Client: The target is a DUF2147 domain-containing protein from Sphingomonadales: MKGKAMLAAFAAAMTMLAPAAYAGGDAGPASGSAWRNPSNSVHIRLTPCGADRMCGTVIWASDKAKADARRGGTDQLIGANLFHEFRRVAPDEYKGRVFVPDINRTFSGQMKVQGDSLIGKGCVLAGLICKQQVWKRIS

The starting design is a 69-residue helical minibinder: PPASREAVARVLAILRPRLFRFAGSPRLFFRLGEVLEELLRRYAEGEITAEEVRRLFDEAAEEYVREEQ

The predicted pose of the binder on its target:
Amino acid sequence: MKGKAMLAAFAAAMTMLAPAAYAGGDAGPASGSAWRNPSNSVHIRLTPCGADRMCGTVIWASDKAKADARRGGTDQLIGANLFHEFRRVAPDEYKGRVFVPDINRTFSGQMKVQGDSLIGKGCVLAGLICKQQVWKRIS
Amino acid sequence: PPASREAVARVLAILRPRLFRFAGSPRLFFRLGEVLEELLRRYAEGEITAEEVRRLFDEAAEEYVREEQ
Repeated sequence: MKGKAMLAAFAAAMTMLAPAAYAGGDAGPASGSAWRNPSNSVHIRLTPCGADRMCGTVIWASDKAKADARRGGTDQLIGANLFHEFRRVAPDEYKGRVFVPDINRTFSGQMKVQGDSLIGKGCVLAGLICKQQVWKRIS
Repeated sequence: PPASREAVARVLAILRPRLFRFAGSPRLFFRLGEVLEELLRRYAEGEITAEEVRRLFDEAAEEYVREEQ
């Protein structure tokens, strides 16, 4: 009761909460939604990619992003899964693998959805050190 | 001799800001993150000292920066 009010103040972007699919603000990463990274050099679409798994697949990238990926060993950035096989671990939180095209390698990752923001993290040291990016919804 | 969990955490805390110096380059950040992971594994197993972790990390960072040229 009072704790719900404190939760609402803390997690303004955490608008809904069921472990299953739902239609509120926390349903923002539903299949088909599209997102852009901070520099607007890569766009992804969230799609199912296995039983109970979700991927973020590159649907557009700038020429510079494609060149940087190619230099790092990723010849086809369009169609690559930057967020790979994410599983829901909390109402607004997913864990999976993040693909870093610029070195053609994957790392442990986290994804949290807060309204029109998708907070993606790529981590080293089994999740102990993470680099964050905040993606914005474009559809 | 193997290092305690607290000792590993202390070394990590020292190296964390050094790694984040490269946060502006995903290539450098994640490559050096993998280096740090391996160095901390070797430290935890007693193969190298905390001073060697720091030195080897700095040497790798200098080499990788030079490669990015």

Where does it sit?

Consultant: Mostly on target strands and loops, where hydrophobic Val100, Ile103, Phe107, Val124, Leu125, Leu128 and Ile129 lie alongside charged Arg71, Asp102, Arg105 and Lys131. The structures and changes in binding are all computed, not measured.

Client: Call the best design so far the parent. In round one, binder Arg16 touches target Ile129, while binder Glu34 salt-bridges target Arg105 and meets Phe107. How would binding shift with Arg16 to Trp and Glu34 to Ile?

Consultant: It is predicted to weaken, so the parent stays. No reliable binding arrangement emerges. Isoleucine cannot keep the salt bridge, which may contribute.

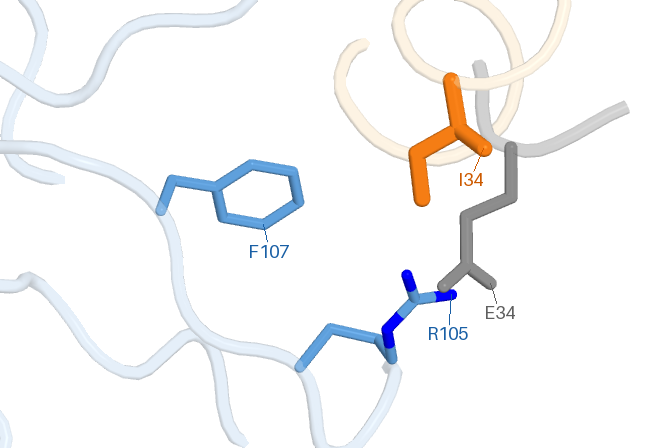
Glu34 to Ile near target Arg105 and Phe107, with the old side chain gray, the new orange and target residues blue. In every panel, a dashed line is a polar contact in that particular model; the description keeps to bonds found in a majority of the models.

Client: Binder Phe30 nestles among target Val100, Phe107, Gly122, Val124 and Lys131, and binder Gly33 grazes Val124. Could Phe30 to Val with Gly33 to Trp boost binding?

Consultant: No, predicted binding falls sharply, and the binder's placement is uncertain. Valine may underfill the pocket, while tryptophan may crowd the target.

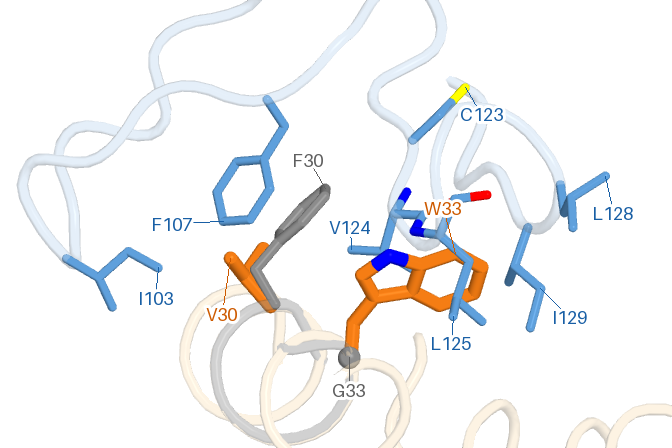
Phe30 to Val and Gly33 to Trp on the parent's pose, near target Phe107 and Val124.

Client: Binder Leu40 touches target Leu125, and binder Glu68 salt-bridges target Arg71. True or false: Leu40 to Ile with Glu68 to His would outperform the parent.

Consultant: False, they are predicted to roughly tie, so the parent stays. Ile40 keeps the Leu125 contact, while His68 only brushes Arg71. The bridge seems dispensable, though new contacts with target Lys131 and Asp102 may offset it and losses at Ile129.

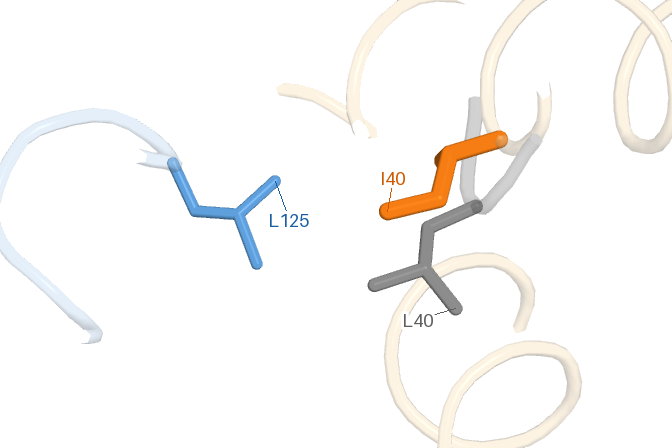
Leu40 to Ile beside target Leu125.

Client: Binder Arg16 rests on target Ile129, and binder Gly33 skims target Val124. What would Arg16 to Met with Gly33 to Leu do?

Consultant: Computed binding weakens greatly, with no dependable pose. Glycine has no side chain, so it may allow a close approach that leucine blocks.

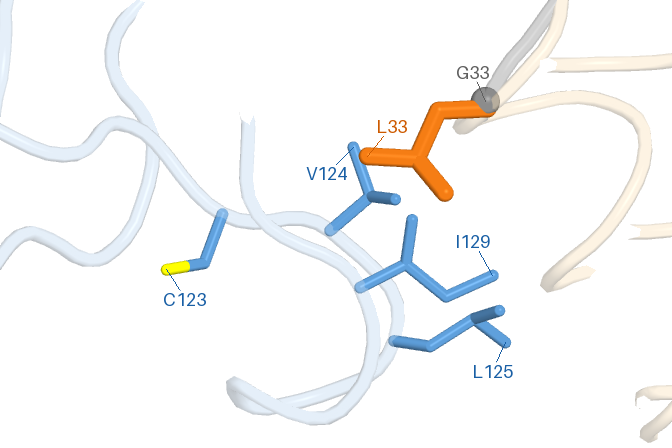
Gly33 to Leu on the parent's pose, near target Val124 and Leu125.

Client: Binder Phe30 fills the pocket by target Phe107, and binder Glu34 pairs with target Arg105. Could Phe30 to Ile with Glu34 to Leu help?

Consultant: No, expected binding drops steeply, and the contacts are uncertain. Aliphatic side chains may be poor substitutes for the ring, the charge or both.

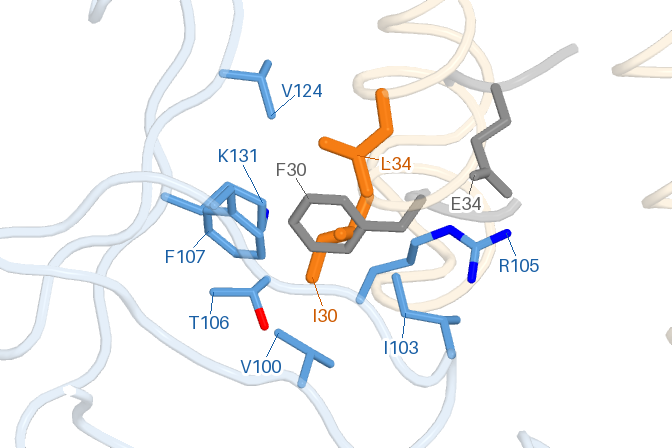
Phe30 to Ile and Glu34 to Leu near target Arg105 and Phe107.

Client: Binder Leu12 touches target Leu128 and Ile129, while binder Arg54 has no stable contact. True or false: Leu12 to Met with Arg54 to Ile would beat the parent.

Consultant: True, it is predicted to bind better and becomes the parent. Met12 keeps both contacts and adds target Leu125, though binder Leu19 loosens from Ile129. Ile54 stays off the interface. Methionine's flexible reach may explain the gain, but neither mutation appears alone.

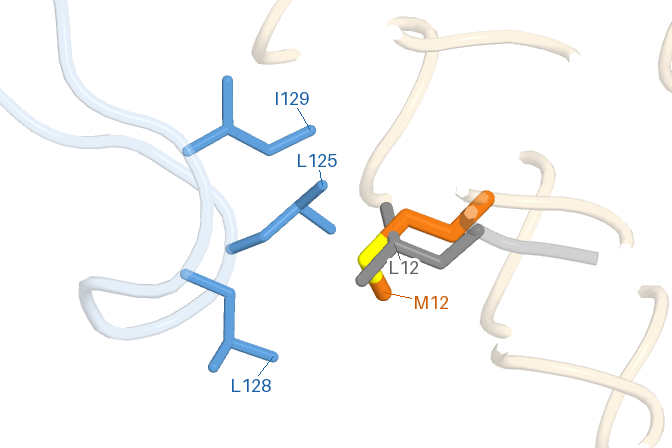
Leu12 to Met beside target Leu125, Leu128 and Ile129.

Client: Binder Arg16 and Arg31 lie against target Ile129 and Ile103, respectively. How would binding shift with Arg16 to Lys and Arg31 to Leu?

Consultant: It is expected to weaken. Both replacements keep their partners, so the contacts do not explain the loss.

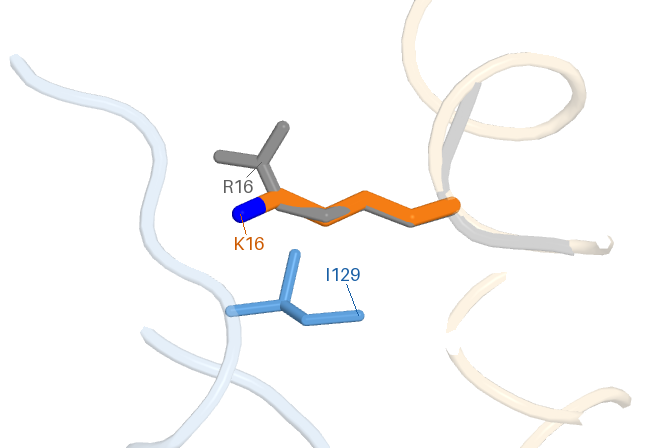
Arg16 to Lys by target Ile129, with the parent overlaid on the new pose.

Client: Binder Leu36 touches target Leu125, and binder Glu68 now only grazes target Arg71. Could Leu36 to Phe with Glu68 to Gln boost binding?

Consultant: No, the pair is predicted to reduce binding. Phe36 reaches target Leu125 and Ile129, Gln68 has no lasting contact, and binder Phe30 loses target Val124. The added ring may nudge Phe30 out of position.

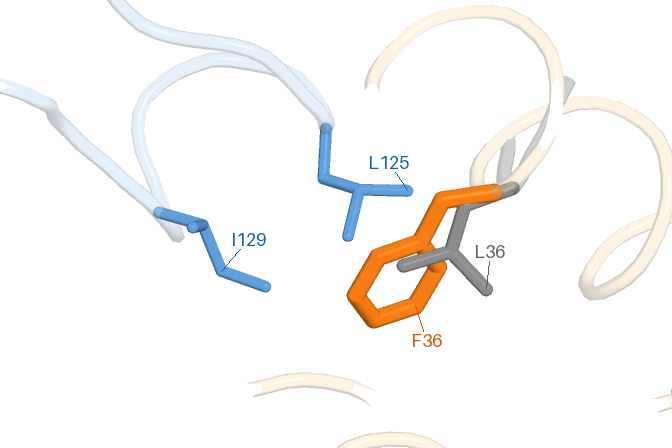
Leu36 to Phe beside target Leu125 and Ile129.

Client: Binder Phe30 occupies the pocket, and binder Leu40 meets target Leu125. True or false: Phe30 to Val with Leu40 to Glu would outperform the parent.

Consultant: False, it is predicted to fall far short, with no trustworthy placement. Losing the ring and putting a charge against leucine could both be costly.

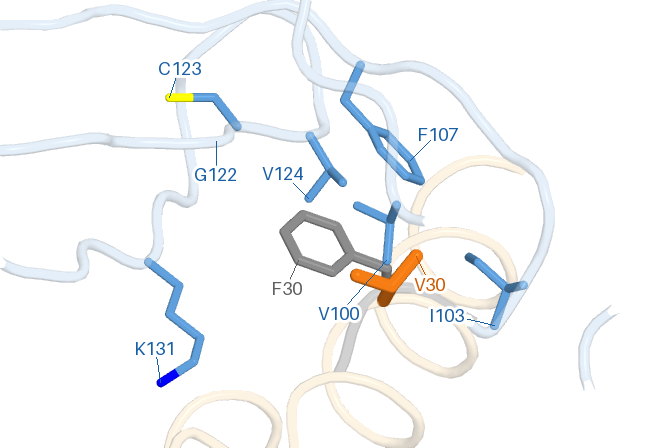
Phe30 to Val among target Val100, Phe107 and Val124.

Client: Binder Phe30 contacts target Phe107, while binder Glu37 touches target Val124 and Leu125 and hydrogen-bonds to the latter's backbone. What would Phe30 to Leu with Glu37 to Asp do?

Consultant: Binding is predicted to weaken greatly, and the pose is unresolved. Leucine may fit the pocket poorly, and aspartate tends to destabilize helices.

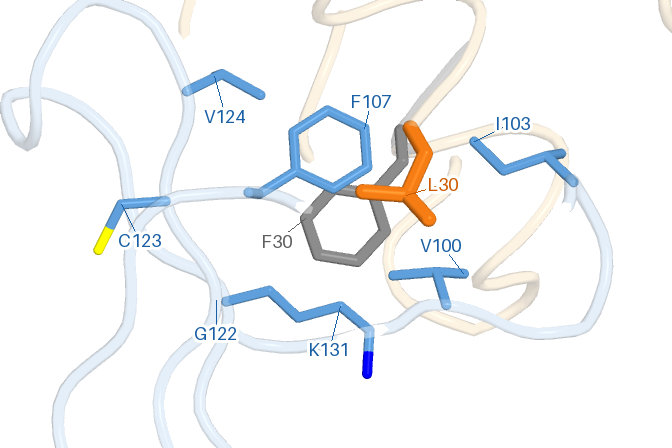
Phe30 to Leu on the parent's pose, near target Val100 and Phe107.

Client: Binder Leu19 and Ala23 merely brush target Ile129 and Lys131, respectively. Could Leu19 to Tyr with Ala23 to Trp boost binding?

Consultant: No, predicted binding stays about level, and the parent remains. Tyr19 rests on Ile129, and Trp23 lies against Lys131 with a backbone hydrogen bond. However, binder Met12 and Arg16 lose Ile129, and Met12 loses target Leu128, perhaps cancelling the gains.

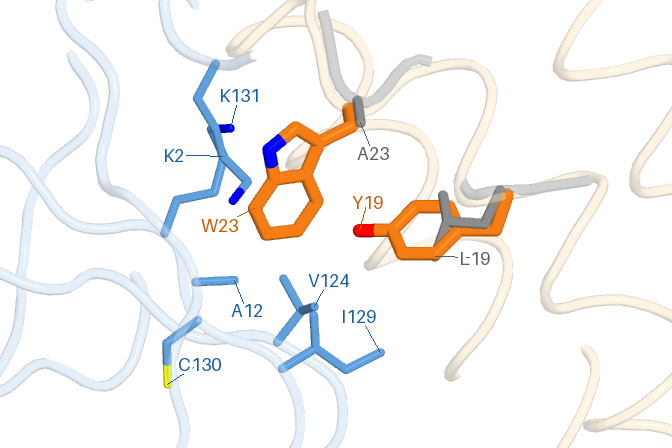
Ala23 to Trp and Leu19 to Tyr near target Ile129 and Lys131, with the parent overlaid on the new pose.

Client: Binder Met12 spans target Leu125, Leu128 and Ile129, and binder Gly33 skims target Val124. True or false: Met12 to Trp with Gly33 to Ile would beat the parent.

Consultant: False, modelled binding is far worse, without a credible pose. Either position may lack room for the bulk.

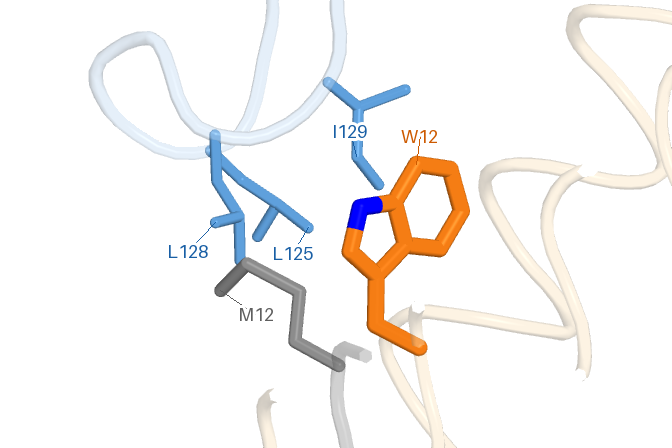
Met12 to Trp near target Leu125, Leu128 and Ile129.

Client: Binder Arg16 touches target Ile129. Binder Arg27 meets target Ile103 and hydrogen-bonds to Asp102's backbone, but sits near like-charged Arg71. How would binding shift with Arg16 to Lys and Arg27 to Glu?

Consultant: It is predicted to weaken. Both keep their packing, and Glu27 trades the hydrogen bond for a salt bridge with Arg71. That may be a poor trade, or Lys16, present in another variant predicted to be weaker, may be responsible.

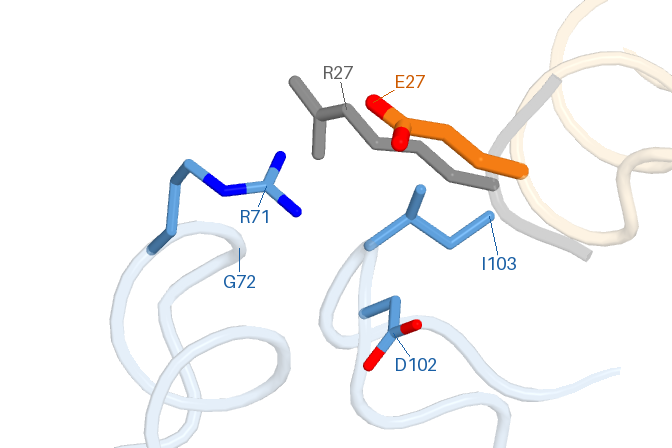
Arg27 to Glu near target Arg71, Asp102 and Ile103.

Client: Binder Phe30 sits against target Phe107 and Gly122, while binder Tyr64 has no regular target partner. Could Phe30 to Tyr with Tyr64 to Phe boost binding?

Consultant: Yes, computed binding improves, and both carry forward. Tyr30 keeps the pocket contacts and adds a hydrogen bond to Gly122's backbone. Phe64 stays off the interface, so the new hydroxyl is the plausible, though unproven, cause.

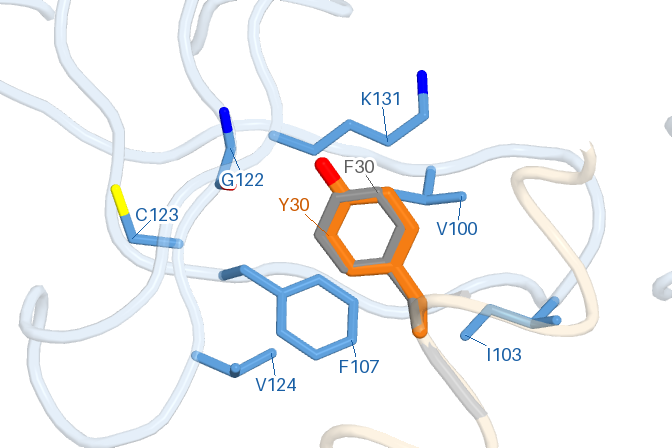
Phe30 to Tyr among target Val100, Phe107 and Gly122.

Client: Binder Phe29 leans on target Lys131, and binder Gly33 grazes target Val124. True or false: Phe29 to Gln with Gly33 to Tyr would outperform the parent.

Consultant: False, it is expected to bind far worse, and its placement is unclear. Crowding at position 33 again seems likely, perhaps compounded by losing Phe29's ring.

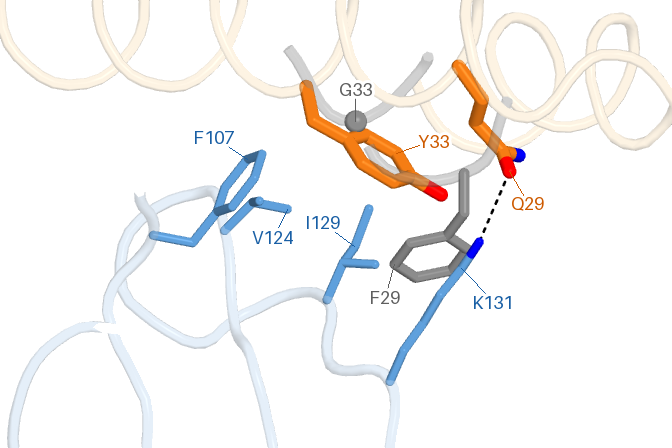
Gly33 to Tyr and Phe29 to Gln near target Val124 and Lys131.

Client: Binder Pro26 scarcely reaches target Asp102, and binder Glu37 contacts target Val124 and Leu125, with its hydrogen bond. What would Pro26 to Asp with Glu37 to Ala do?

Consultant: Binding is predicted to strengthen greatly, making this the parent. Asp26 salt-bridges target Lys131, which binder Tyr30 no longer rests against. Ala37 keeps only the Leu125 packing. The charge pair and small, helix-friendly alanine could both contribute.

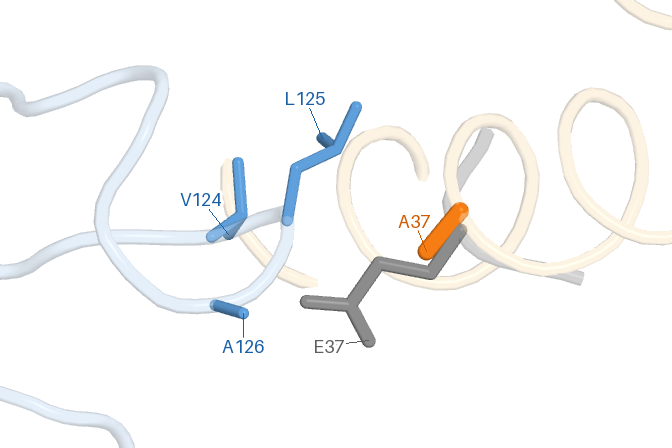
Glu37 to Ala beside target Val124 and Leu125.

Client: Binder Met12 touches target Leu125, Leu128 and Ile129, and binder Tyr30 fills the pocket, hydrogen-bonded to target Gly122. Could Met12 to Val with Tyr30 to Met help?

Consultant: No, predicted binding drops sharply. Val12 only grazes Ile129, though binder Leu19 regains it. Met30 touches just target Phe107 and Gly122, without the hydrogen bond. Both sites are probably underfilled.

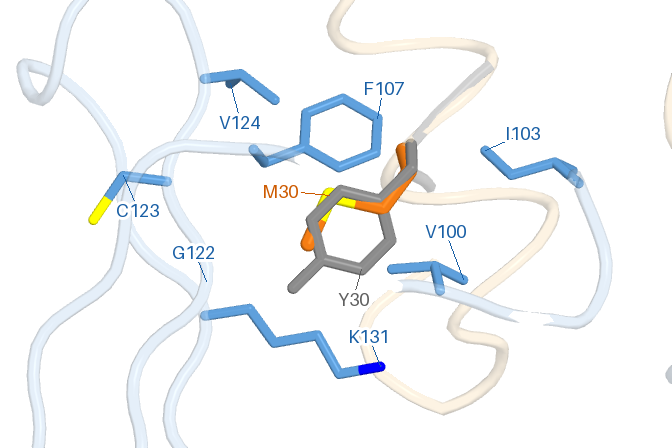
Tyr30 to Met among target Val100, Phe107 and Gly122.

Client: Which design is best overall?

Consultant: The one carrying Leu12 to Met, Pro26 to Asp, Phe30 to Tyr, Glu37 to Ala, Arg54 to Ile and Tyr64 to Phe. Its interface is confidently modelled, and its predicted binding is far better than the start's: PPASREAVARVMAILRPRLFRFAGSDRLFYRLGEVLAELLRRYAEGEITAEEVIRLFDEAAEEFVREEQ

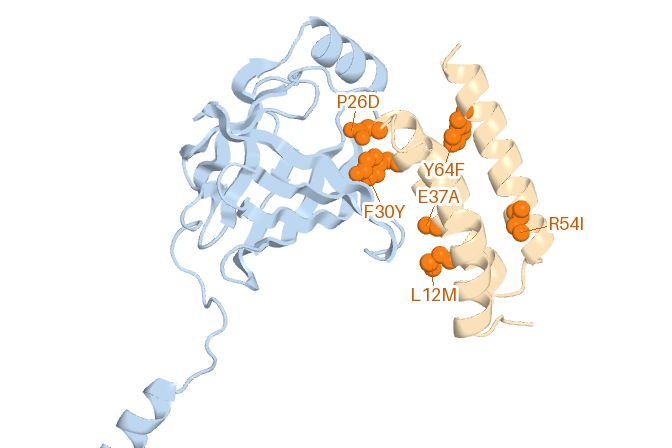
The final complex, with the target pale blue, the binder pale orange and mutated side chains as orange spheres.

Client: What does this target want from a binder?

Consultant: The mutations come in pairs, so individual preferences are inferred. The predictions favor an aromatic ring at binder position 30, especially tyrosine reaching target Gly122's backbone. They favor hydrophobic cover for target Leu125, Leu128 and Ile129, supplied by binder Met12, Phe20, Leu36, Ala37, Leu40 and the long side chain of Arg16. Around that, binder Asp26 and Glu34 pair with target Lys131 and Arg105, and binder Arg27 hydrogen-bonds to target Asp102's backbone.

They disfavor aliphatic residues at binder position 30, replacing Arg16, and bulk in place of Gly33, where every substitution tried accompanies a large predicted loss.